# A nanobody against Lawsonella Cas2

The starting design was a 118-residue nanobody that sat against Cas2, a CRISPR-associated endoribonuclease from Lawsonella, using all three CDR loops and part of its framework.

Target sequence: MSEQKVWSLVMFDVPTKTKTQVRAYTQLHKELLYLGFTHLQHSVYARYVPFVEPIAGIYKCIKAMCPPGGDIRMILISDSQWGKQVRIFNEEEEKPEDPPEQLEIF

Starting design: QVQLVESGGGLVQAGGSLRLSCAASGSTFRINDVGWYRQAPGKERELVAAIELRLGLTYYADSVKGRFTISRDNAKNTVYLQMNSLKPEDTAVYYCAANRTGESKLYWGQGTQVTVSS

Computed backbone of the complex, before any changes:
């Protein structure tokens, strides 16, 4: 009940054509890492949130970093639903005996 | 792996104060959130206070708001729970719990007993 655990999923699409826009993109990336998010894939970040009450303050911080022309989406996903995600990793025809550490990704 | 050790529990008269400590050690990975839970006999474990360590955001359960204060000392990797104006209903085993960046689990301490007498 009070131990309902969630994941915060943050996705963004921001302009990157000018030097100022690239700096804003870089700052958003750095701030998400600082706030405890893990970079999952291009412009997609996730954070385990065991105590949901602080999330509003975290989201306020992220909102303040949205540059002009940016689009940021922030979703809470239950830990149960997060664990049910289907993850497909496309390895370039790698065999089970590959020397890379990619086997630990599964 | 993170180890959490609570300390500061004990017996105190109603109206008194205690300060609990949650010291973190082990693998030096960044801890993002720390919560204090309590569990009295026959009751469910409840979150009483939490701190998000990046922005310093805090949460308190209504039952302790204004009486308990959560704080941190980053140099000592320690989070504190200052408990003032203690009441007999605060009697419980108090646990700290923490999550670490990149992990989907909480690390738990062993618990420390707080007993508030009338």
């Amino acid at each position: 009940m009070s131990e309902q655990k969630v994941w915060s999923l943050v996705m963004f699409d921001v302009p990157t054509k000018t030097k100022t826009q690239v700096r804003a993109y870089t700052q958003l990336h750095k701030e998400l890492l600082y706030l405890g998010f893990t970079h999952l894939q291009h412009s997609v970040y996730a954070r385990y949130v065991p105590f949901v009450e602080p999330i509003a303050g975290i989201y306020k911080c992220i909102k303040a970093m949205c540059p002009p022309g940016g689009d940021i989406r922030m979703i809470l996903i239950s830990d149960s639903q997060w664990g049910k995600q289907v993850r497909i990793f496309n390895e370039e025809e790698e065999k089970p005996e590959d020397p890379p550490e990619q086997l630990e990704i599964f | 792996q993170v180890q959490l050790v609570e300390s500061g529990g004990g017996l105190v008269q109603a109206g008194g104060s205690l300060r609990l400590s949650c010291a973190a050690s082990g693998s030096t990975f960044r801890i993002n959130d720390v919560g204090w839970y309590r569990q009295a006999p026959g009751k469910e474990r409840e979150l009483v206070a939490a701190i998000e360590l990046r922005l310093g955001l805090t949460y308190y359960a209504d039952s302790v708001k204004g009486r308990f204060t959560i704080s941190r000392d980053n140099a000592k990797n320690t989070v504190y729970l200052q408990m003032n104006s203690l009441k007999p209903e605060d009697t419980a085993v108090y646990y700290c719990a923490a999550n670490r960046t990149g992990e989907s689990k909480l690390y738990w301490g062993q618990g420390t007993q707080v007993t508030v007498s009338s």

Numbering runs sequentially along each chain and follows no antibody scheme. The binder's D33 in CDR1 and E52 in CDR2 formed salt bridges with target R47, while its Y37, L47 and A50 gathered around target F51. CDR2 lay along helical target residues, including L35, P54 and I58, and CDR3 covered the target's W7, Y48 and P50.

Every structure and outcome here is a model's prediction, untested by experiment. Each step made one or more swaps in the working design, the best one up to that point.

## CDR2 along the target's helices

The A50→I/L57→V variant was predicted to gain affinity for the target. The larger I50 kept alanine's contact with target F51 and also reached target M1, whereas the shorter V57 lost leucine's hold on target P54 and G57. Binder Y59 gained a hydrogen bond to the backbone of target E53. Fuller nonpolar packing around F51 may have helped, but neither swap could be credited alone. Both entered the working design.

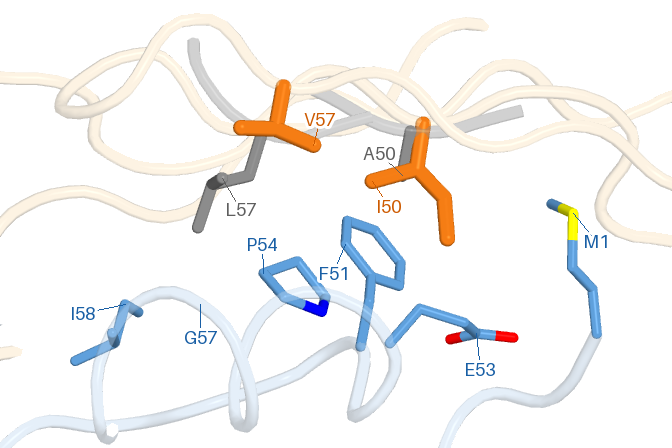
A50→I/L57→V near target M1, F51, P54 and G57, with old side chains gray, new ones orange and target residues blue. Throughout, dashed lines are the polar contacts of just the one model drawn; the text follows the consensus of the predictions, so the two can differ.

The short version for L55→M was no predicted change in binding. Leucine had rested against target L35, G57 and I58, and methionine exchanged the L35 contact for one with C61. This looked like an even trade between nonpolar side chains of similar size, and L55 stayed.

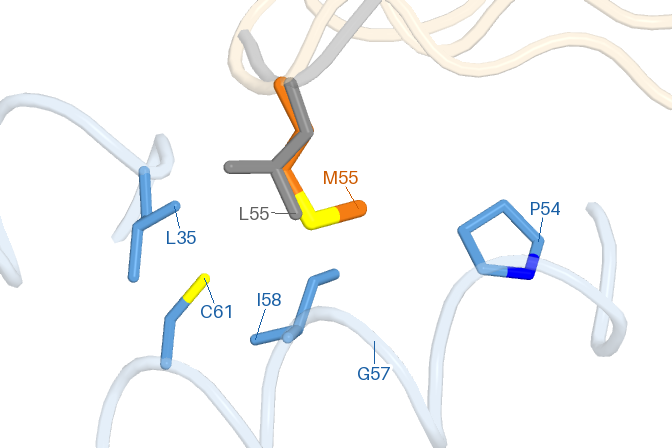
L55→M among target L35, G57, I58 and C61.

With V57→I, the complex was expected to form more readily. Valine had made no lasting contact, but isoleucine, larger by one carbon, reached target P54 and G57, although binder L55 let go of G57. Glycine leaves a helix surface exposed, and a slightly longer nonpolar side chain plausibly covered it better. I57 was carried forward.

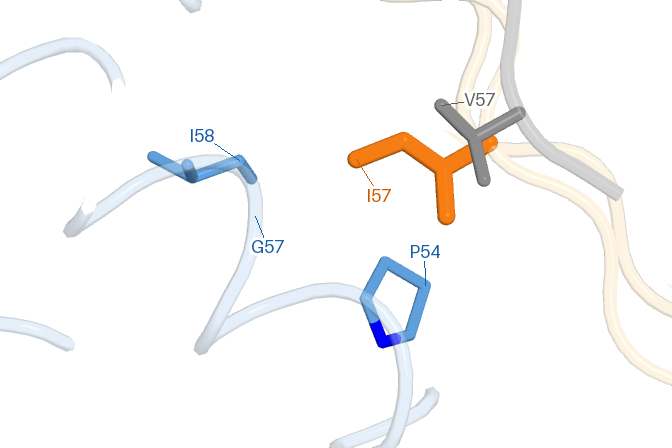
V57→I beside target P54, G57 and I58.

Owing to I50→V, the modelled complex weakened. Valine still met target F51 but touched P54 in place of M1. The hydrogen bonds from binder Y37 to target E3 and from binder Y59 to the target's E53 backbone also disappeared. The cost may therefore have come from disturbed neighbours more than from size itself. The working design kept I50.

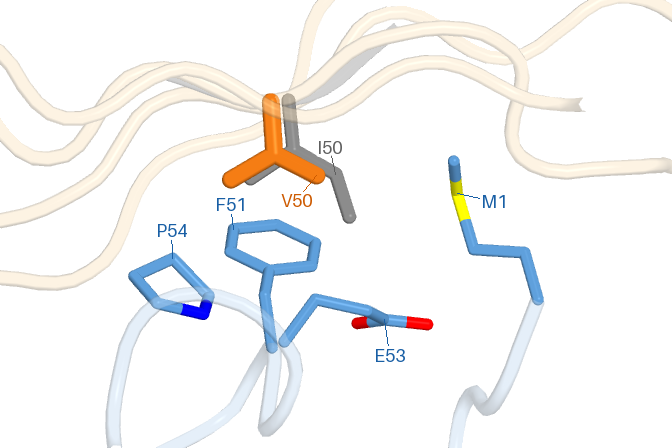
I50→V with target M1, F51, E53 and P54.

## The loops around target P50 and the C-terminal tail

Under N99→D, interaction with the target was predicted to be strongly disfavoured. In CDR3, asparagine had lain against target Y48 and P50, and the aspartate variant could not be placed reliably on the target. Since the two residues have nearly the same shape, the likely difficulty was a negative charge beside largely nonpolar rings. N99 was retained.

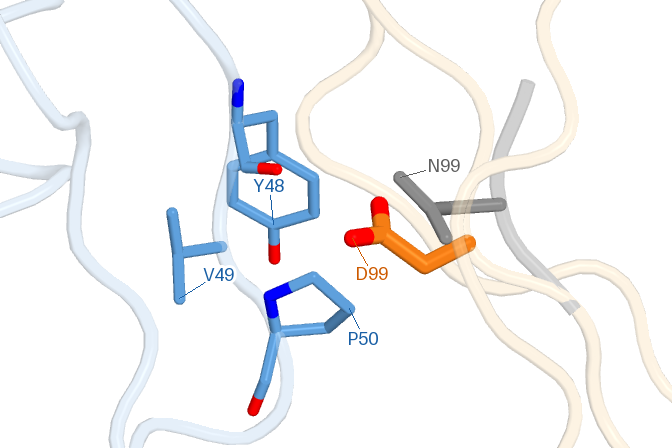
N99→D laid onto the earlier design's pose, near target Y48, V49 and P50.

For L53→R, the prediction was much worse binding. This CDR2 leucine had packed against F106, the target's last residue, while arginine found no steady partner. More of the tail came loose too: binder A24 lost target F106, binder F29 lost target P99, and binder I31 lost its backbone hydrogen bond with target I105. A charged group presumably spoiled the nonpolar seat for the phenyl ring, and the swap was dropped.

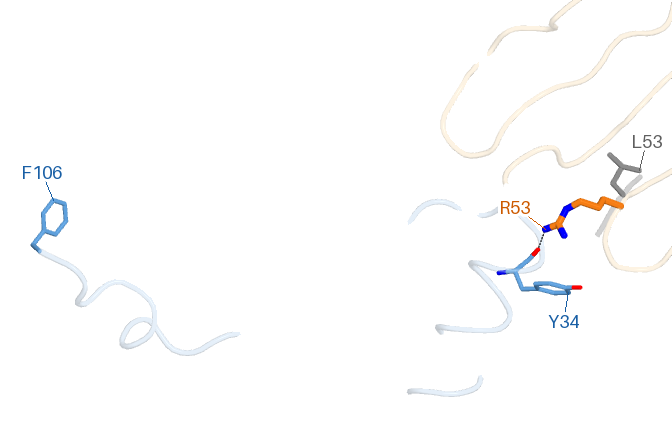
L53→R with target Y34 and F106.

With L106→I in CDR3, the complex was expected to form far less readily. Isoleucine kept leucine's contact with target P50 and added target K5, but the binder shifted and lost tail contacts at target P99, I105 and F106. Branching next to the backbone may have fitted poorly here, although the local contacts did not explain so large a loss. L106 stayed.

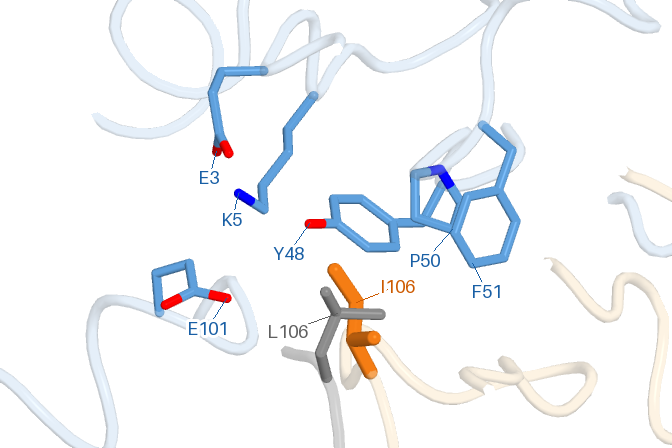
L106→I near target K5, Y48, P50 and F51.

Owing to N32→P/T101→D, the predicted complex weakened sharply, and no dependable pose emerged. In CDR1, N32 had leaned on target R47, whereas T101 in CDR3 had only grazed target G36, T38, P99 and Q102. Proline restricts the backbone and could have distorted the loop beside binder D33, but this step alone could not separate the swaps. Neither was kept.

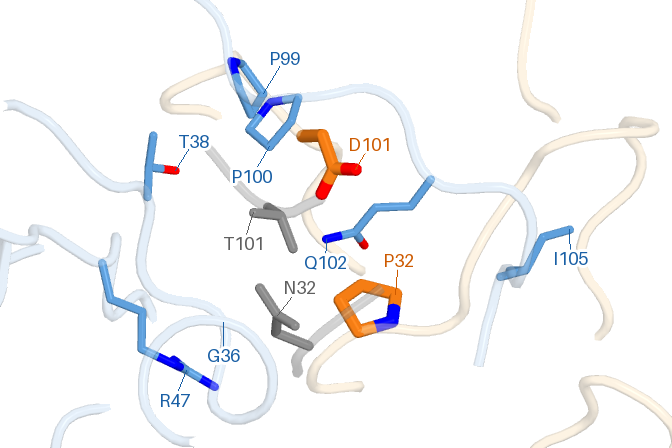
N32→P/T101→D laid onto the earlier design's pose, near target G36, T38, R47 and P99.

Under I31→N/L106→N, binding was computed to be heavily disfavoured. Binder I31 had packed against target I105 and F106 and paired its backbone with I105, while binder L106 had covered target P50. The variant had no trustworthy placement. Both swaps put a polar amide where nonpolar surfaces had met, so either could have done the damage, and both were discarded.

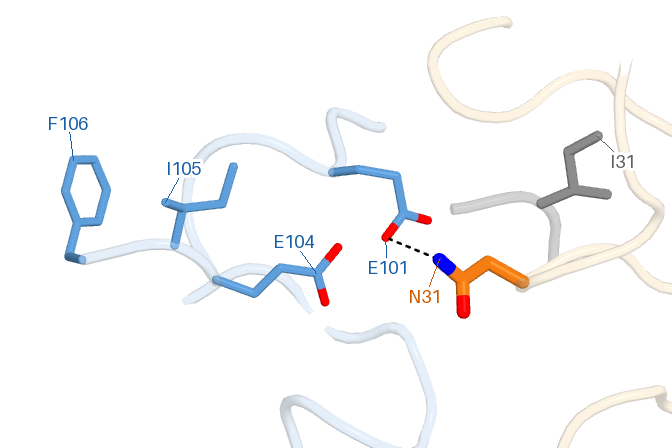
I31→N beside target E104, I105 and F106.

## CDR2 around target R47 and E53

The S27→I/E52→Q variant was predicted to lose much of its affinity. In CDR1, serine had only brushed target I105, and isoleucine held nothing steadily. Q52 preserved the packing on target P54 and I58 but, being neutral, lost the salt bridge to R47, and contacts with the target's tail also thinned. The missing charge was the more obvious suspect, though it was not isolated. The working design was unchanged.

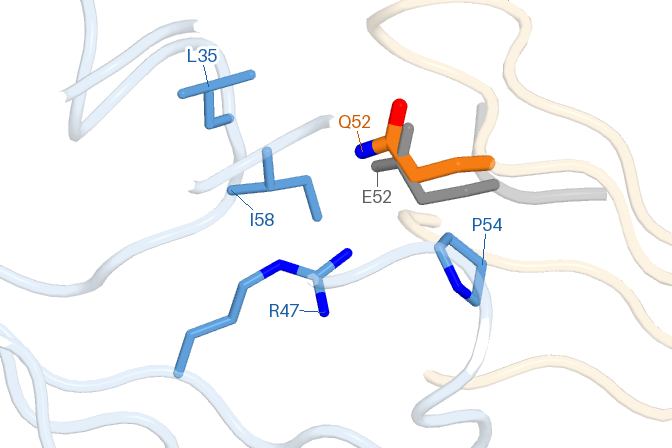
E52→Q with target L35, R47, P54 and I58.

In short, Y59→W meant worse predicted binding. Tyrosine had touched target E53 and P54 and made a hydrogen bond to the E53 backbone. Tryptophan stayed on E53 and reached target M1, but gave up both that bond and P54, and binder I31 released target I105. The bulky ring perhaps kept the binder from seating as before. Y59 remained.

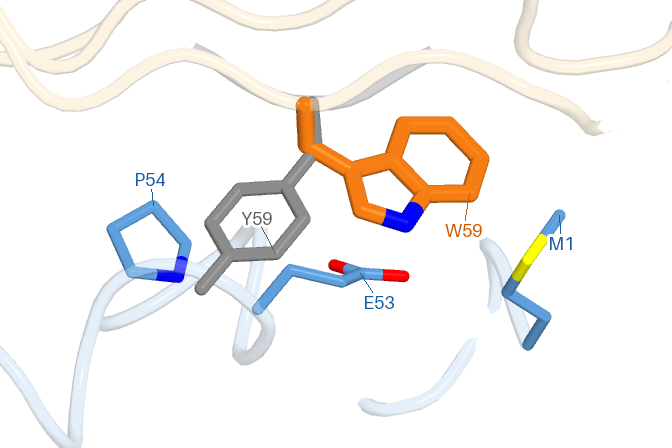
Y59→W against target M1, E53 and P54.

With E52→W/R54→F/E103→V, the complex was expected to form much less readily. W52 added target L35 to its packing but forfeited the R47 salt bridge. F54 touched target Y34 without the earlier backbone hydrogen bond, and V103 in CDR3 met target P99, where glutamate had skimmed W7 and Y48. The pose moved, and binder I31 lost target I105. Extra nonpolar surface apparently did not repay the lost polar pairings, and none of the swaps was kept.

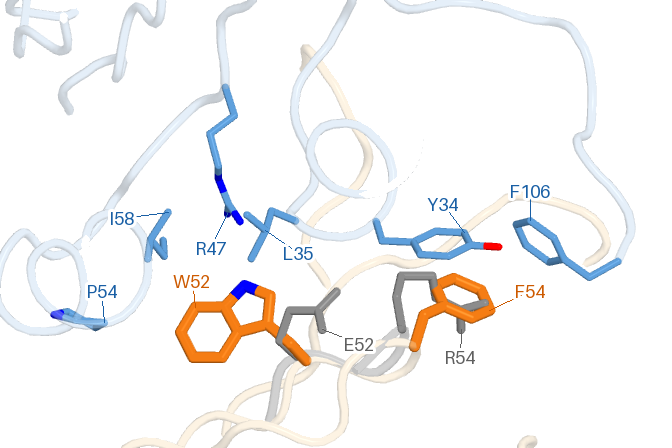
E52→W/R54→F near target Y34, L35, R47 and I58, with the old binder laid onto the new pose.

## From the rim to the centre of the site

After T101→D alone, the modelled complex held about as well as before. Threonine had made only glancing contacts, and aspartate likewise just brushed target G36 and P100, so this position seemed loose enough to accept a charge. That pointed to N32→P as the main liability in the earlier pair. T101 stayed in the working design.

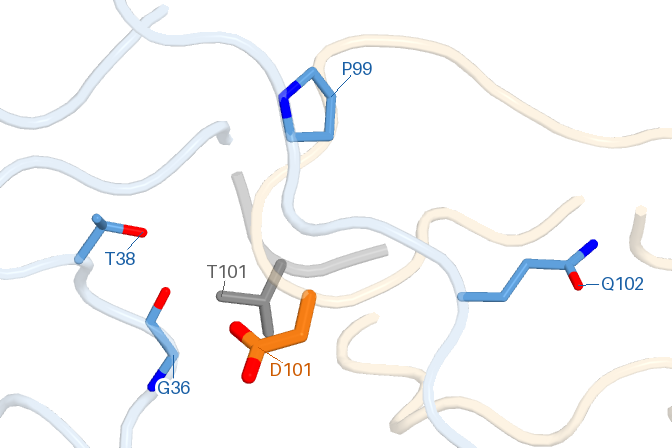
T101→D near target G36, T38, P99 and Q102.

Under T28→S, interaction with the target was predicted to be essentially unaffected. Both versions of this CDR1 residue made a hydrogen bond with target Q102, backbone to backbone, which would not require threonine's methyl group. T28 was retained.

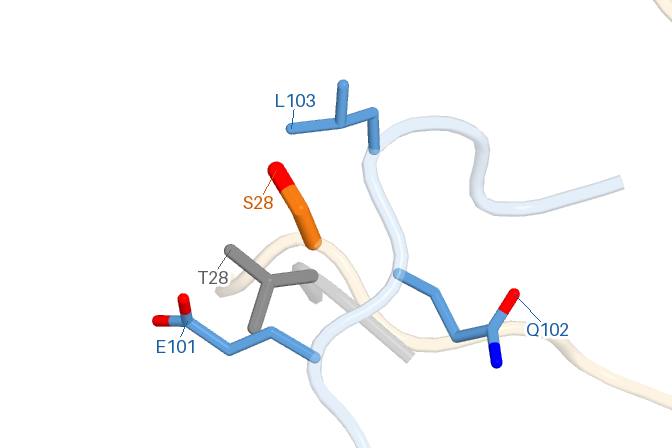
T28→S alongside target E101, Q102 and L103.

The E52→P variant was computed to lose a great deal of affinity. Proline kept target P54 but lost I58 and the R47 salt bridge, and the target's tail again loosened. Backbone strain may have contributed. Still, glutamine, tryptophan and proline had all removed the same charge pair in variants that fared badly, which suggested that the acid mattered. E52 stayed.

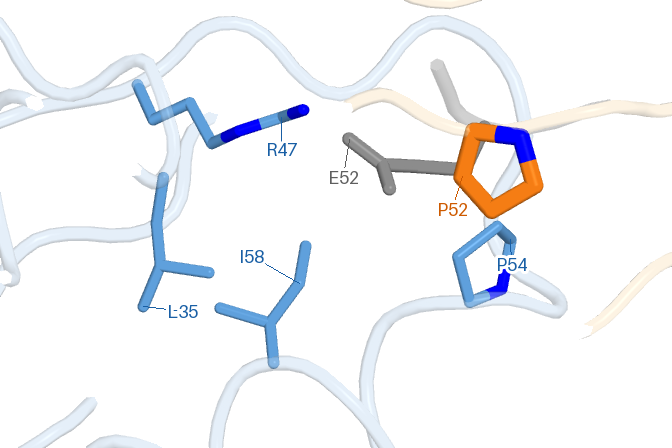
E52→P with target L35, R47, P54 and I58.

## The patch at target P50 and F51, and its flanks

The short version for I31→F/N99→M/L106→V was far worse predicted binding. Binder I31 had held target I105 and F106, N99 had met target Y48 and P50, and L106 had shared P50. The variant found no credible pose. Valine branches next to the backbone, like the isoleucine tried there earlier, but any of the swaps could have been responsible. None was kept.

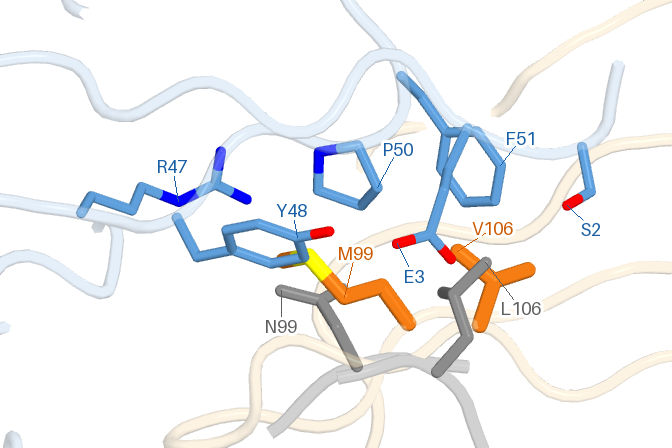
N99→M/L106→V near target Y48, P50 and F51.

With I50→A/Y59→I/L106→W, the complex was expected to form more readily. Back at alanine, position 50 touched only target F51. I59 gave up tyrosine's hydrogen bond but spread over target M1, F51, E53 and P54, and W106 covered target F51 as well as P50. Binder N32 also gained a hydrogen bond to the backbone of target G36.

The nonpolar bulk around target F51 had been redistributed, with the small alanine perhaps leaving room for I59 while tryptophan offered a broad face to the target's rings. No swap was isolated, so the credit belonged to the set, and all three entered the working design.

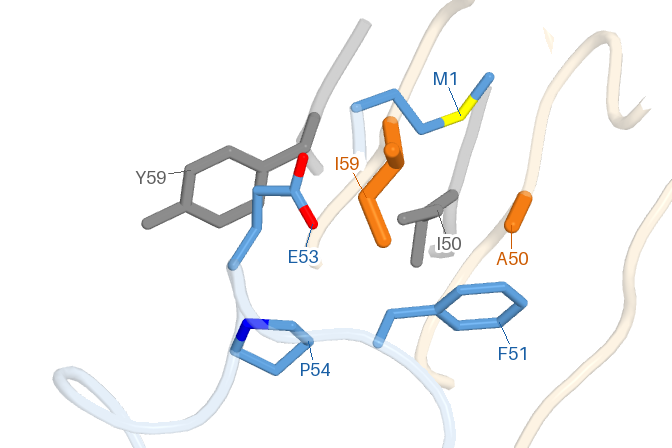
I50→A/Y59→I with target M1, F51, E53 and P54.

After R54→S/N99→I, the modelled complex stayed about as strong as before. Serine kept arginine's backbone hydrogen bond to target Y34 and its contact with L35, losing G36. I99 packed against target Y48 and P50, which asparagine by now only skimmed, but CDR1 shed some contacts with the tail. Gains and losses seemed to cancel, and neither swap was adopted.

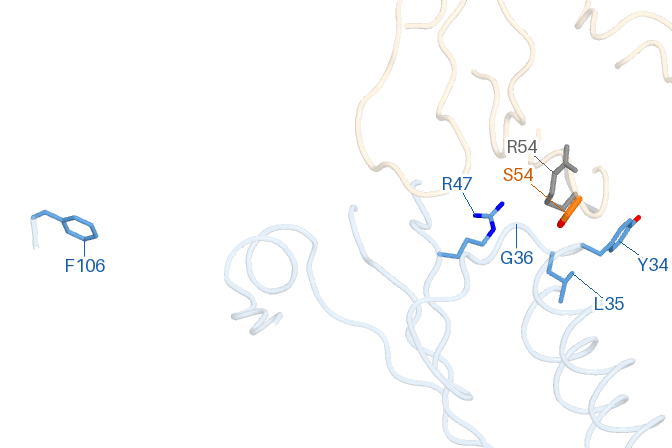
R54→S beside target Y34, L35 and G36.

Under R54→S/K105→Y, interaction with the target was predicted to be strongly disfavoured, with no reliable placement. Serine at 54 had just been tolerated with another partner, so suspicion fell on K105→Y in CDR3. That lysine had made no lasting contact with the target, leaving the loss unexplained by contacts. Both swaps were dropped.

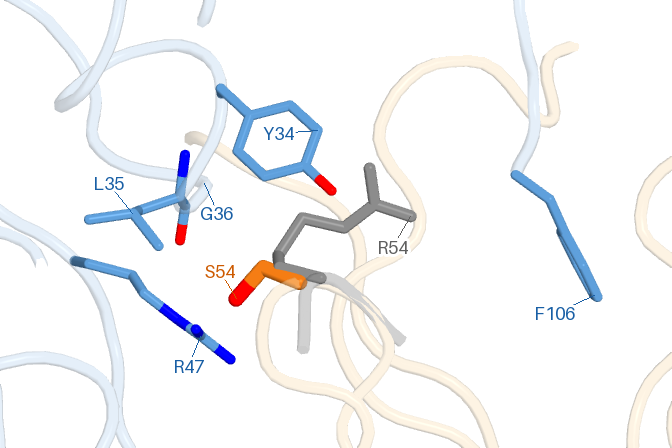
R54→S laid onto the earlier design's pose, near target Y34, L35 and G36.

## The interface as a whole

The best design differed from the start by L57→I/Y59→I/L106→W, position 50 having returned to alanine. It was predicted to bind far better than the start, with a confidently modelled interface.

Final design: QVQLVESGGGLVQAGGSLRLSCAASGSTFRINDVGWYRQAPGKERELVAAIELRLGITIYADSVKGRFTISRDNAKNTVYLQMNSLKPEDTAVYYCAANRTGESKWYWGQGTQVTVSS

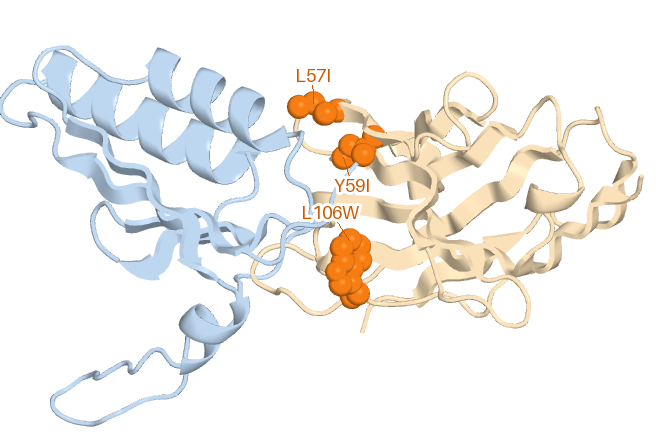
The final complex, with the target pale blue, the binder pale orange and the changed side chains I57, I59 and W106 as orange spheres.

The predictions favoured a binder that covered target P50, F51 and P54 with fitted nonpolar side chains: isoleucine at 57, and the combination of a small A50, an aliphatic I59 and a broad W106. Leucine or methionine at 55 suited the neighbouring helix. Target R47 appeared to want an acid at binder position 52, alongside D33, which was never varied. The target's tail, ending in I105 and F106, rested on the nonpolar binder residues I31 and L53, and its loosening accompanied many of the losses.

Binder positions 28 and 101 tolerated the swaps made singly there. The predictions counted against removing the acid at 52, introducing arginine at 53 or aspartate at 99, and placing tryptophan at 59 or isoleucine at 106. On less direct evidence, they also disfavoured proline at 32 and tyrosine at 105.